The starting design, an antibody Fv, sat across the loops of a DUF551 domain-containing protein from Novosphingobium sp. ES2-1.

Starting design: VH: EVKLHQSGAELVNPGASVKISCKAPGYSLRRYFIEWVKQRPGHGLEWIGEIDFGDGETNYNEKFKDKATFTADTSSNTAYMQLSSLTSDDSAVYYCAKRSVKYWGQGTTVTVSS VL: DIELTQSPSSMYASLGERVTITCKASQDVKGRFNWFQQKPGKSPKTLIYHAKNLKDGVPSRFSGSGSGQDYSLIISSLEFEDMGIYYCLQTHGDPRTFGGGTKLELK

Target: MTTDWKPISTAPKNEAGEFLGPTILIYYQADGLPWPAYWGPSSDSRIDGAWMCADDDAGEFRTEDVTHWMPLPPAPTPQEARHD

In silico complex, binder last:
Amino acid sequence: MTTDWKPISTAPKNEAGEFLGPTILIYYQADGLPWPAYWGPSSDSRIDGAWMCADDDAGEFRTEDVTHWMPLPPAPTPQEARHD
Amino acid sequence: EVKLHQSGAELVNPGASVKISCKAPGYSLRRYFIEWVKQRPGHGLEWIGEIDFGDGETNYNEKFKDKATFTADTSSNTAYMQLSSLTSDDSAVYYCAKRSVKYWGQGTTVTVSS
Amino acid sequence: DIELTQSPSSMYASLGERVTITCKASQDVKGRFNWFQQKPGKSPKTLIYHAKNLKDGVPSRFSGSGSGQDYSLIISSLEFEDMGIYYCLQTHGDPRTFGGGTKLELK
């Protein structure tokens, strides 16, 4: 059973009045891995926006290789132990 | 933390060329732009253009298209800007930058002797 | 090219004052707007990117506002270390262009 991957065309970008989009999980087919990313102003001066890696050291994603997205999973809770 | 490290100061003769380096991390599977900026005292800051490490694609400010040439060497994670036919107007501090000029190198001073 | 008109070109202010520096673009730049600080002999240091976003490590007394053609950098309570020259930059147009700078000096 597949999970919650959705086509990238449905991904949230920046809303009116916001300059950056929310951080989501994208699927990058060039390396076959999911990455935290947000929609933002591209470093490429010739285009308006791109999927930006949440890690500023890691560049931005080639648009044609970002195929799917899903919401970030919630942070894990600090409580791990269960007892009966 | 992103760090951009540029080559040292240059003193050059008019009419010569100079090549400035900028060492930066890069990722070949992604788009990774290095940008170049000129600063002269009393003349402000000017964006020269950019190069994508991923495919070597360049975009030059029209003002600098006959002055500057960008290259990249992904094996050494180094971008280069060559300035040709130097005149006193080319004496400046040159910066590399990335992420839409969010991160700055330390600058390279070029002085064209008279 | 998109021109940025930065105001004022220089100013004096006292410690603890609220300082506002403005920049007007010749056309809508869609919030693609950065603010930098530069101290004598040093490279520029980004304060604000994408109009309102505080860069990591920059004190919270700095903030950015604006949209369209009109942008502002605000220092809520000026400190001694805030002396220097401040620049705006738009990253919407090709080429990218800078404002003329604002020299901020303490009284």

Numbering runs sequentially along each chain. Antibody residues are labelled VH or VL, and unlabelled ones are the target's. CDR-H1 lay against Tyr28, Trp35 and Phe61, CDR-H3 gathered around Asp56, and VL reached Phe19 and Pro41. Both chains met the loop from Ser42 to Asp48. All structures and binding outcomes here were computed, not measured.

The first mutant changed VH phenylalanine 33 to tyrosine, VH tyrosine 103 to arginine and VL alanine 51 to leucine. The originals touched, respectively, Ser43 and Asp44, Asp56, and Phe19. The result was a large predicted loss, with no reliable pose to show why.

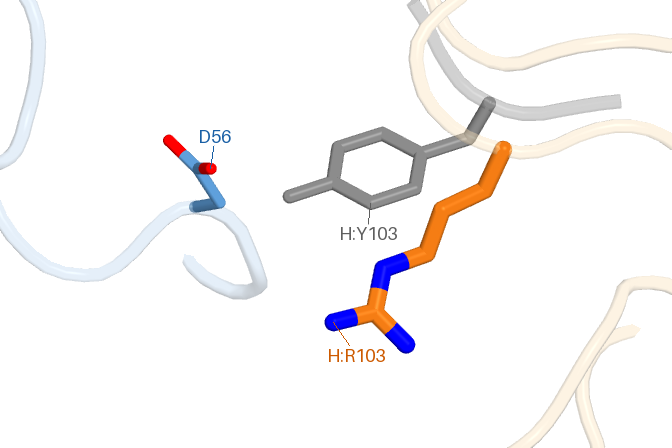
VH tyrosine 103 to arginine near Asp56, overlaid on the earlier pose, with the old side chain gray, the new orange and the target blue. Here and below, any dashes link polar atoms that lie close in one sampled model; the text goes by what most predictions agree on, which may be fewer bonds.

Next came VH arginine 30 to leucine. The arginine lay against Tyr28, Trp35, Ala58 and Phe61 and hydrogen-bonded to the Ala58 backbone. This mutant was predicted to bind better and became the incumbent. Leucine kept the aromatic contacts and added Gly59 and Glu60, although VH Arg31 lost its salt bridge to Glu60. A compact side chain probably suited this largely nonpolar patch better than a long, charged one.

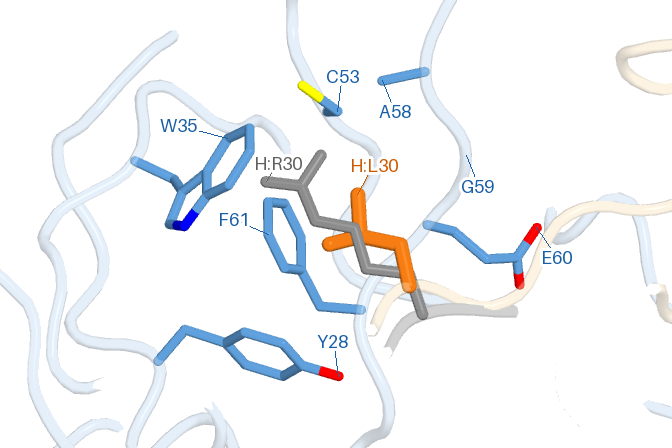
VH arginine 30 to leucine among Tyr28, Trp35 and Phe61.

Another mutant combined VH phenylalanine 33 to proline, VH aspartate 55 to serine, VH glutamate 57 to asparagine and VL asparagine 53 to proline. The phenylalanine rested on Ser43 and Asp44, the acids paired with Arg62 and Arg46 respectively, and the asparagine grazed Leu20. Predicted binding fell sharply, and no dependable pose emerged. Removing two salt-bridge partners while adding two prolines may have been too disruptive.

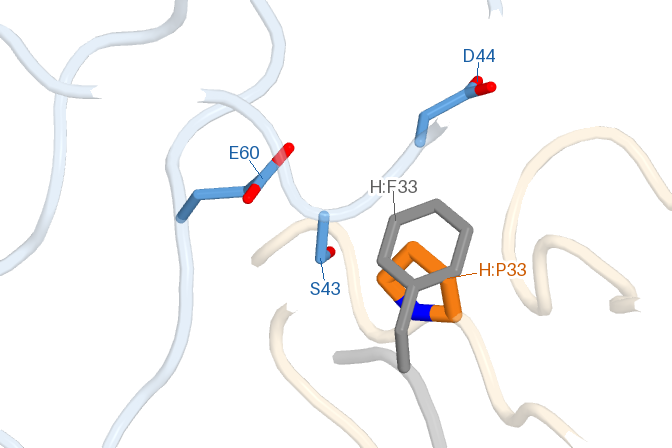
VH phenylalanine 33 to proline near Ser43, Asp44 and Glu60.

VH arginine 31 to tyrosine came with VH asparagine 59 to methionine and VH tyrosine 103 to glutamine. The arginine formed a salt bridge with Asp44, while the others hydrogen-bonded to Ser45 and Asp56 respectively. The set was computed to be highly unfavorable. The pose was too uncertain to interpret, though three polar anchors had been altered at once.

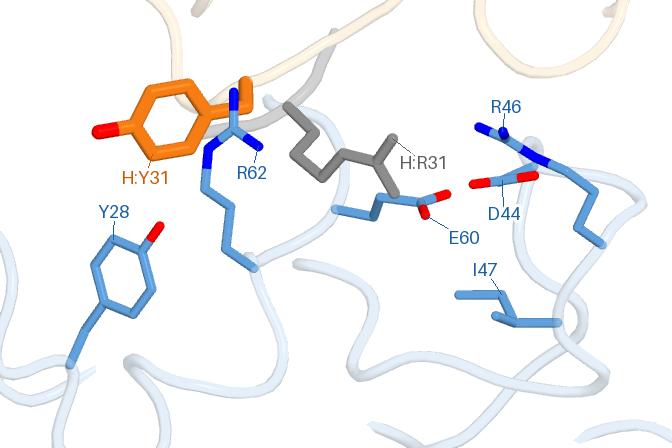
VH arginine 31 to tyrosine near Asp44, Glu60 and Arg62.

VL glycine 93 to serine altered a position with no consistent target contact. Predicted binding was essentially unchanged, and the incumbent stayed. The serine also stood clear, while hydrogen bonds rearranged around Ser43 and Ser45.

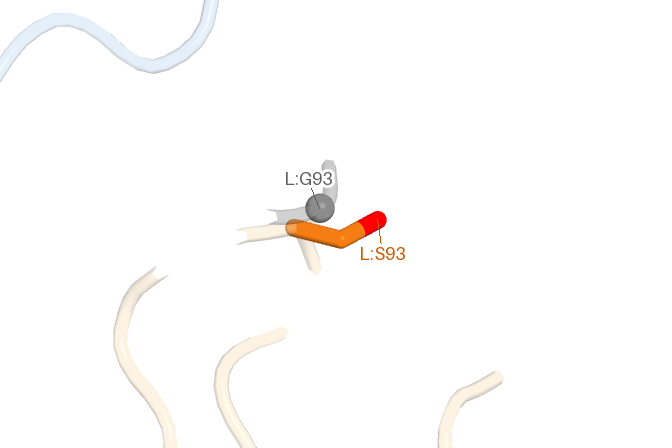
VL glycine 93 to serine, with no target residue near enough to draw.

In VH, leucine 30 to aspartate joined tyrosine 32 to phenylalanine, glutamate 50 to tyrosine and asparagine 59 to aspartate. The leucine filled the aromatic patch, the tyrosine touched Ala58, and the other two hydrogen-bonded to Ser45. Computed binding stayed about level, so none was kept. VH Asp30 hydrogen-bonded to Tyr28 but lay near Asp65, while VH Tyr50 replaced a repulsion from Asp44 with a hydrogen bond. Gains and losses may have cancelled.

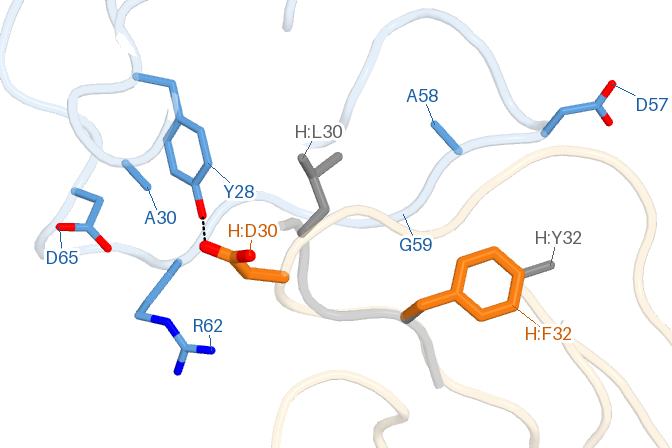
VH leucine 30 to aspartate and tyrosine 32 to phenylalanine, near Tyr28, Ala58 and Asp65.

The next mutant carried VH leucine 29 to glycine, VH aspartate 52 to lysine, VH lysine 102 to arginine and VL glycine 93 to tyrosine. The leucine touched Tyr28 and Asp31, the aspartate brushed Arg62, the lysine paired with Asp56, and the glycine made no steady contact. It was predicted to bind worse. VH Gly29 kept the backbone bond to Tyr28 but lost Asp31, and VH Arg102 only skimmed Asp56, so lost packing and charge pairing were plausible causes.

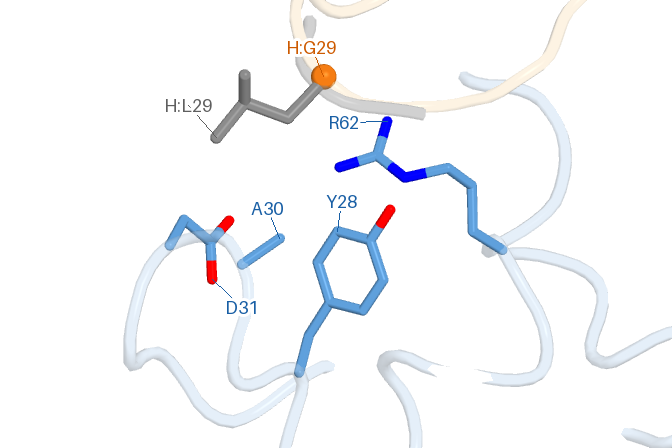
VH leucine 29 to glycine near Tyr28, Asp31 and Arg62.

VH phenylalanine 33 to histidine accompanied VL histidine 50 to phenylalanine and VL asparagine 53 to alanine. The originals touched, in order, Ser43 and Asp44, Leu20 and Pro41, and marginally Leu20. Together the mutations were predicted to diminish binding. VL Phe50 added Phe19, but VH His33 lost Ser43, and weaker contact with that loop may have mattered more.

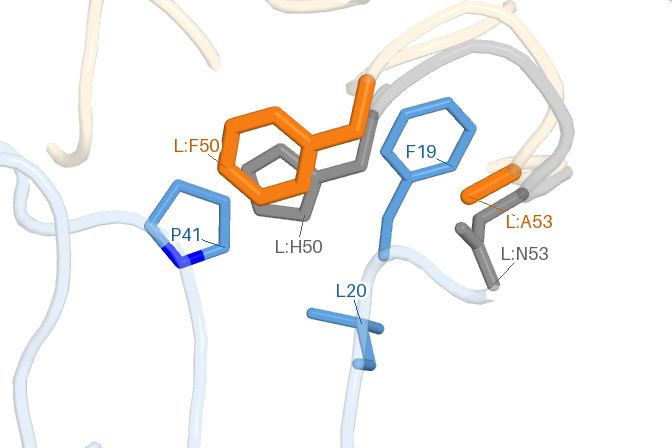
VL histidine 50 to phenylalanine and asparagine 53 to alanine, beside Phe19, Leu20 and Pro41.

VL arginine 96 to isoleucine replaced a side chain that touched Ser45 and hydrogen-bonded to the backbone of Ser42 and Ser43. It was predicted to destabilize the complex. Isoleucine made no lasting contact, probably because this loop called for a long hydrogen-bond donor.

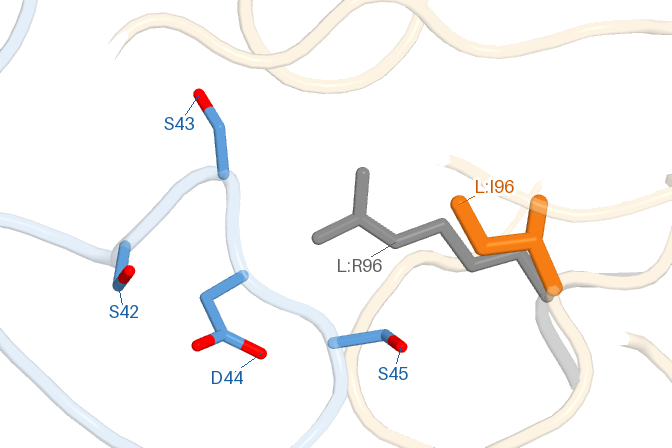
VL arginine 96 to isoleucine by Ser42, Ser43 and Ser45.

VH leucine 30 to arginine was then combined with VH arginine 99 to serine, VL glycine 31 to lysine and VL histidine 92 to tyrosine. The leucine occupied the aromatic patch, and the arginine bonded to Tyr38, Cys53, Asp56 and Gly59. The glycine grazed Phe19, and the histidine Ser45 and Asp48. The outcome was a predicted loss. VH Ser99 hardly reached Asp56, and VL Lys31 leaned on Phe19. Restoring VH Arg30 probably contributed, since it undid the earlier gain.

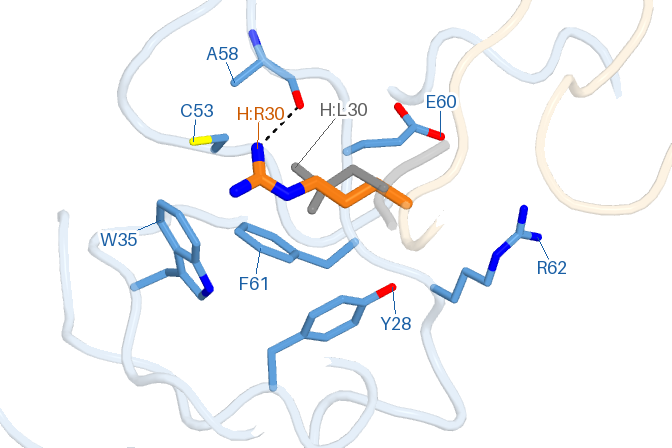
VH leucine 30 to arginine among Tyr28, Trp35, Ala58 and Phe61.

Another VH mutant changed glycine 54 to leucine, asparagine 59 to tyrosine and serine 100 to alanine. The glycine brushed Arg62, the asparagine touched Ser45 and Arg46, and the serine bonded to the Ser42 backbone. The trio was predicted to boost binding and became the incumbent. VH Leu54 lay along Arg62, VH Tyr59 packed against and hydrogen-bonded to Arg46, and VH Ala100 gave up the backbone bond. Covering the arginines' long side chains may have helped, though no mutation was tested alone.

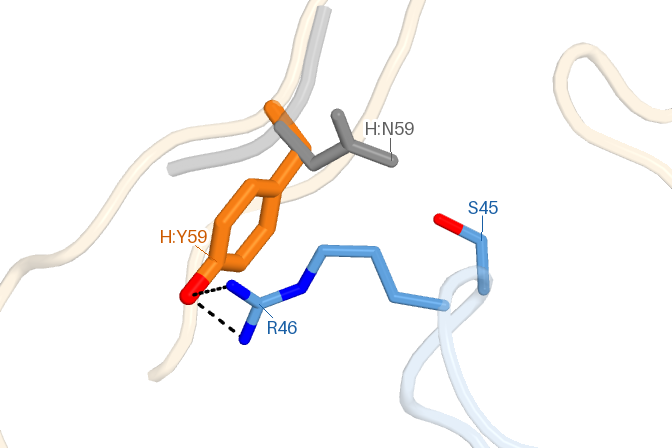
VH asparagine 59 to tyrosine beside Ser45 and Arg46.

VH leucine 29 to tyrosine came with VH phenylalanine 53 to methionine and VL histidine 92 to tyrosine. The leucine touched Tyr28 and Asp31, the phenylalanine stood clear, and the histidine now hydrogen-bonded to Asp48. This was computed to be unfavorable. VH Tyr29 added Ala30, but the Asp48 bond vanished and VH Arg31 stopped packing on Asp44, perhaps because CDR-H1 shifted.

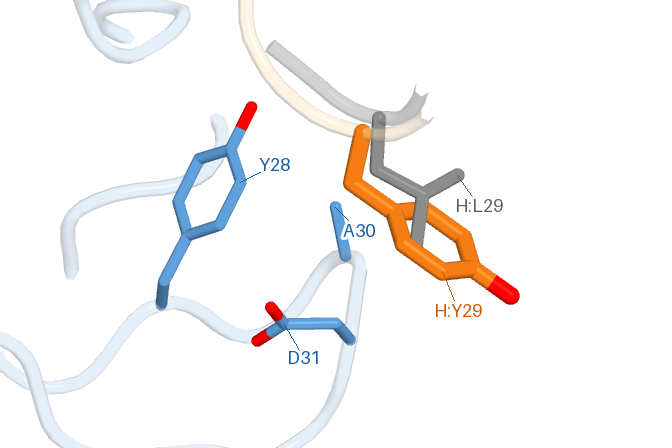
VH leucine 29 to tyrosine near Tyr28, Ala30 and Asp31.

Within CDR-H1, VH tyrosine 27 to methionine joined tyrosine 32 to lysine and phenylalanine 33 to glutamine. The first ring touched Trp35, the second Ala58, and the third Ser43, Asp44 and Glu60. The mutant was predicted to bind much worse. VH Met27 moved to Ala58, VH Lys32 lost contact, and VH Gln33 bonded to the Asp44 backbone. VH Leu30 also left Tyr28, suggesting that the rings had helped position the loop.

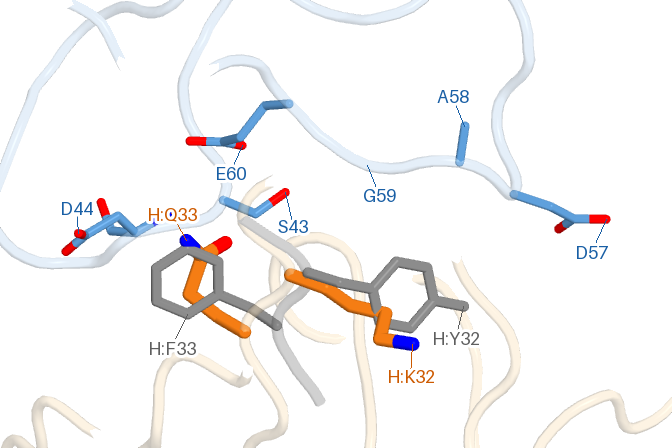
VH phenylalanine 33 to glutamine and tyrosine 32 to lysine, near Ser43, Asp44 and Ala58.

VH tyrosine 103 to threonine removed a ring that lay against Asp56 and hydrogen-bonded to it. A predicted loss followed. Threonine only grazed Asp57, and VH Lys98 lost its bond to the Asp56 backbone. The ring's reach and packing were probably both useful.

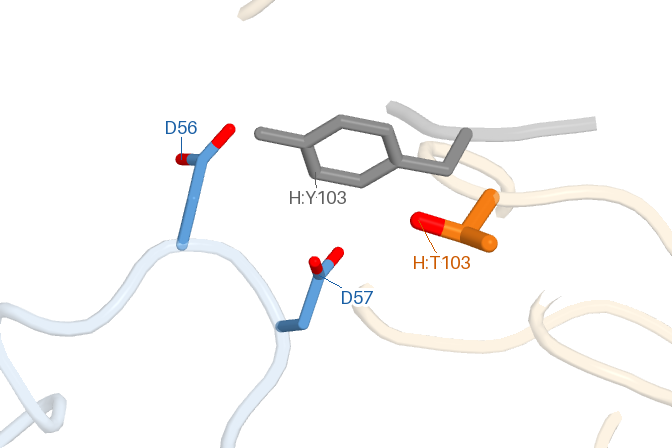
VH tyrosine 103 to threonine near Asp56 and Asp57.

VH leucine 54 to isoleucine, VH lysine 98 to proline and VH tyrosine 103 to glycine were tried with VL glycine 31 to lysine. The leucine covered Arg62, the lysine and tyrosine bonded to Asp56, and the glycine skimmed Phe19. They were predicted to destabilize the complex severely. No trustworthy pose remained, possibly because two partners of Asp56 went together.

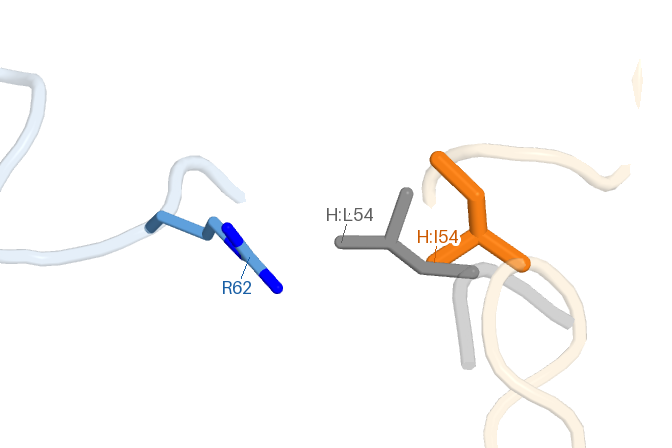
VH leucine 54 to isoleucine near Arg62, overlaid on the earlier pose.

VH aspartate 52 to glutamate and VH arginine 99 to threonine were combined with VL histidine 92 to tyrosine and VL glycine 93 to serine. The arginine contacted Tyr38, Met52, Cys53, Asp56, Ala58 and Gly59, the histidine bonded to Asp48, and the others had no steady contact. This mutant gave a predicted gain and became the incumbent. The new side chains touched the target lightly at most, so their contacts did not explain it. The benefit may have been indirect, as VH Glu50 gained a salt bridge to Arg46, and VH Tyr27 and VH Leu30 engaged Ala58.

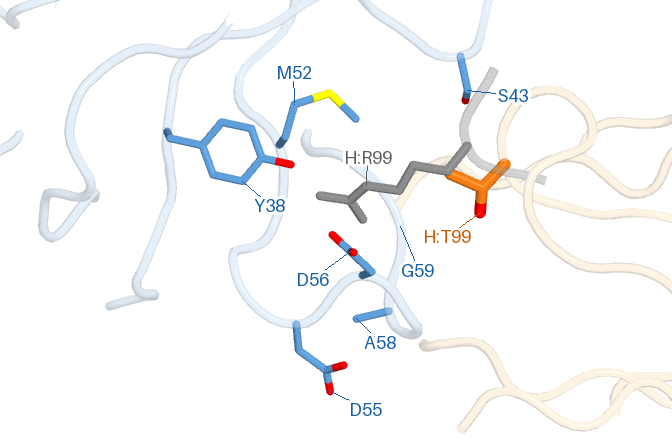
VH arginine 99 to threonine near Tyr38, Ser43, Met52 and Asp56.

VH leucine 30 to tyrosine, VH glutamate 50 to valine and VH threonine 99 to serine came with VL tyrosine 92 to histidine. The leucine filled its patch, the glutamate paired with Arg46, the threonine brushed Ser43 and Asp56, and the tyrosine grazed Ser45. The mutant was predicted to bind worse. VH Tyr30 hydrogen-bonded to Trp35 but lost Cys53, Gly59 and Glu60, and VH Val50 made no steady contact. Extra bulk or the missing salt bridge could have been responsible.

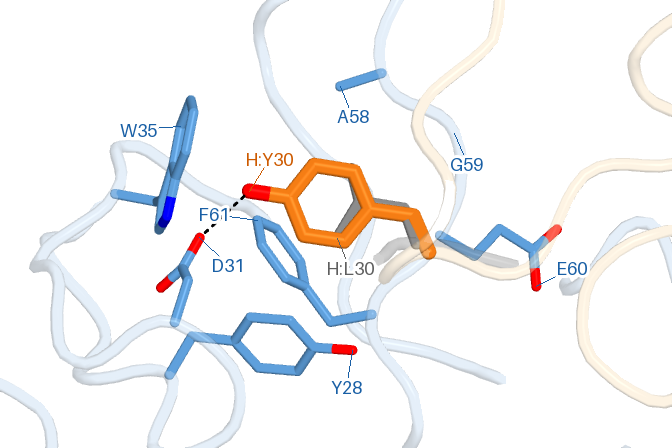
VH leucine 30 to tyrosine among Tyr28, Trp35 and Phe61.

The best design was therefore the incumbent carrying VH Leu30, Glu52, Leu54, Tyr59, Thr99 and Ala100, with VL Tyr92 and Ser93. It was predicted to bind far better than the start, with a confidently modelled interface.

Final design: VH: EVKLHQSGAELVNPGASVKISCKAPGYSLLRYFIEWVKQRPGHGLEWIGEIEFLDGETYYNEKFKDKATFTADTSSNTAYMQLSSLTSDDSAVYYCAKTAVKYWGQGTTVTVSS VL: DIELTQSPSSMYASLGERVTITCKASQDVKGRFNWFQQKPGKSPKTLIYHAKNLKDGVPSRFSGSGSGQDYSLIISSLEFEDMGIYYCLQTYSDPRTFGGGTKLELK

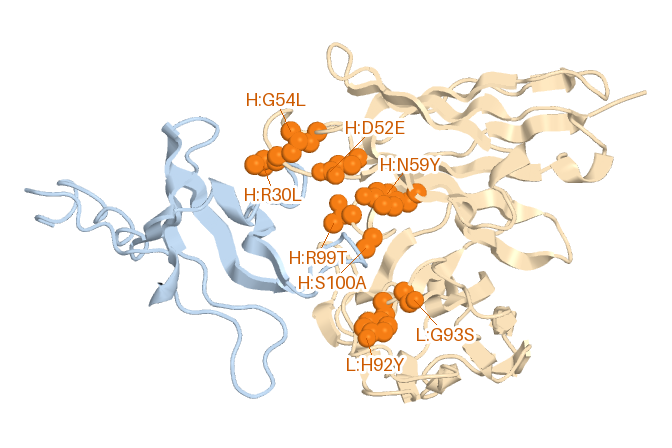
The final complex, with the target pale blue, the antibody pale orange and the changed side chains as orange spheres.

For this target, the predictions favored leucine at VH 30 against Tyr28 and Phe61, tyrosine at VH 103 against Asp56, and arginine at VL 96 for the backbone around Ser43. Single mutations supported each of these. On less direct evidence, they favored VH Leu54 over Arg62, VH Tyr59 over Arg46, and complementary charges: VH Arg31 with Asp44 and Glu60, VH Glu50 with Arg46, and VH Lys102 with Asp56. VL Arg32 also held the loop from Ser42 to Asp48, but was never varied. The predictions argued against arginine at VH 30, shortening VH Tyr103 or VL Arg96, and, from combined mutations only, adding prolines or replacing the CDR-H1 rings, particularly VH Phe33.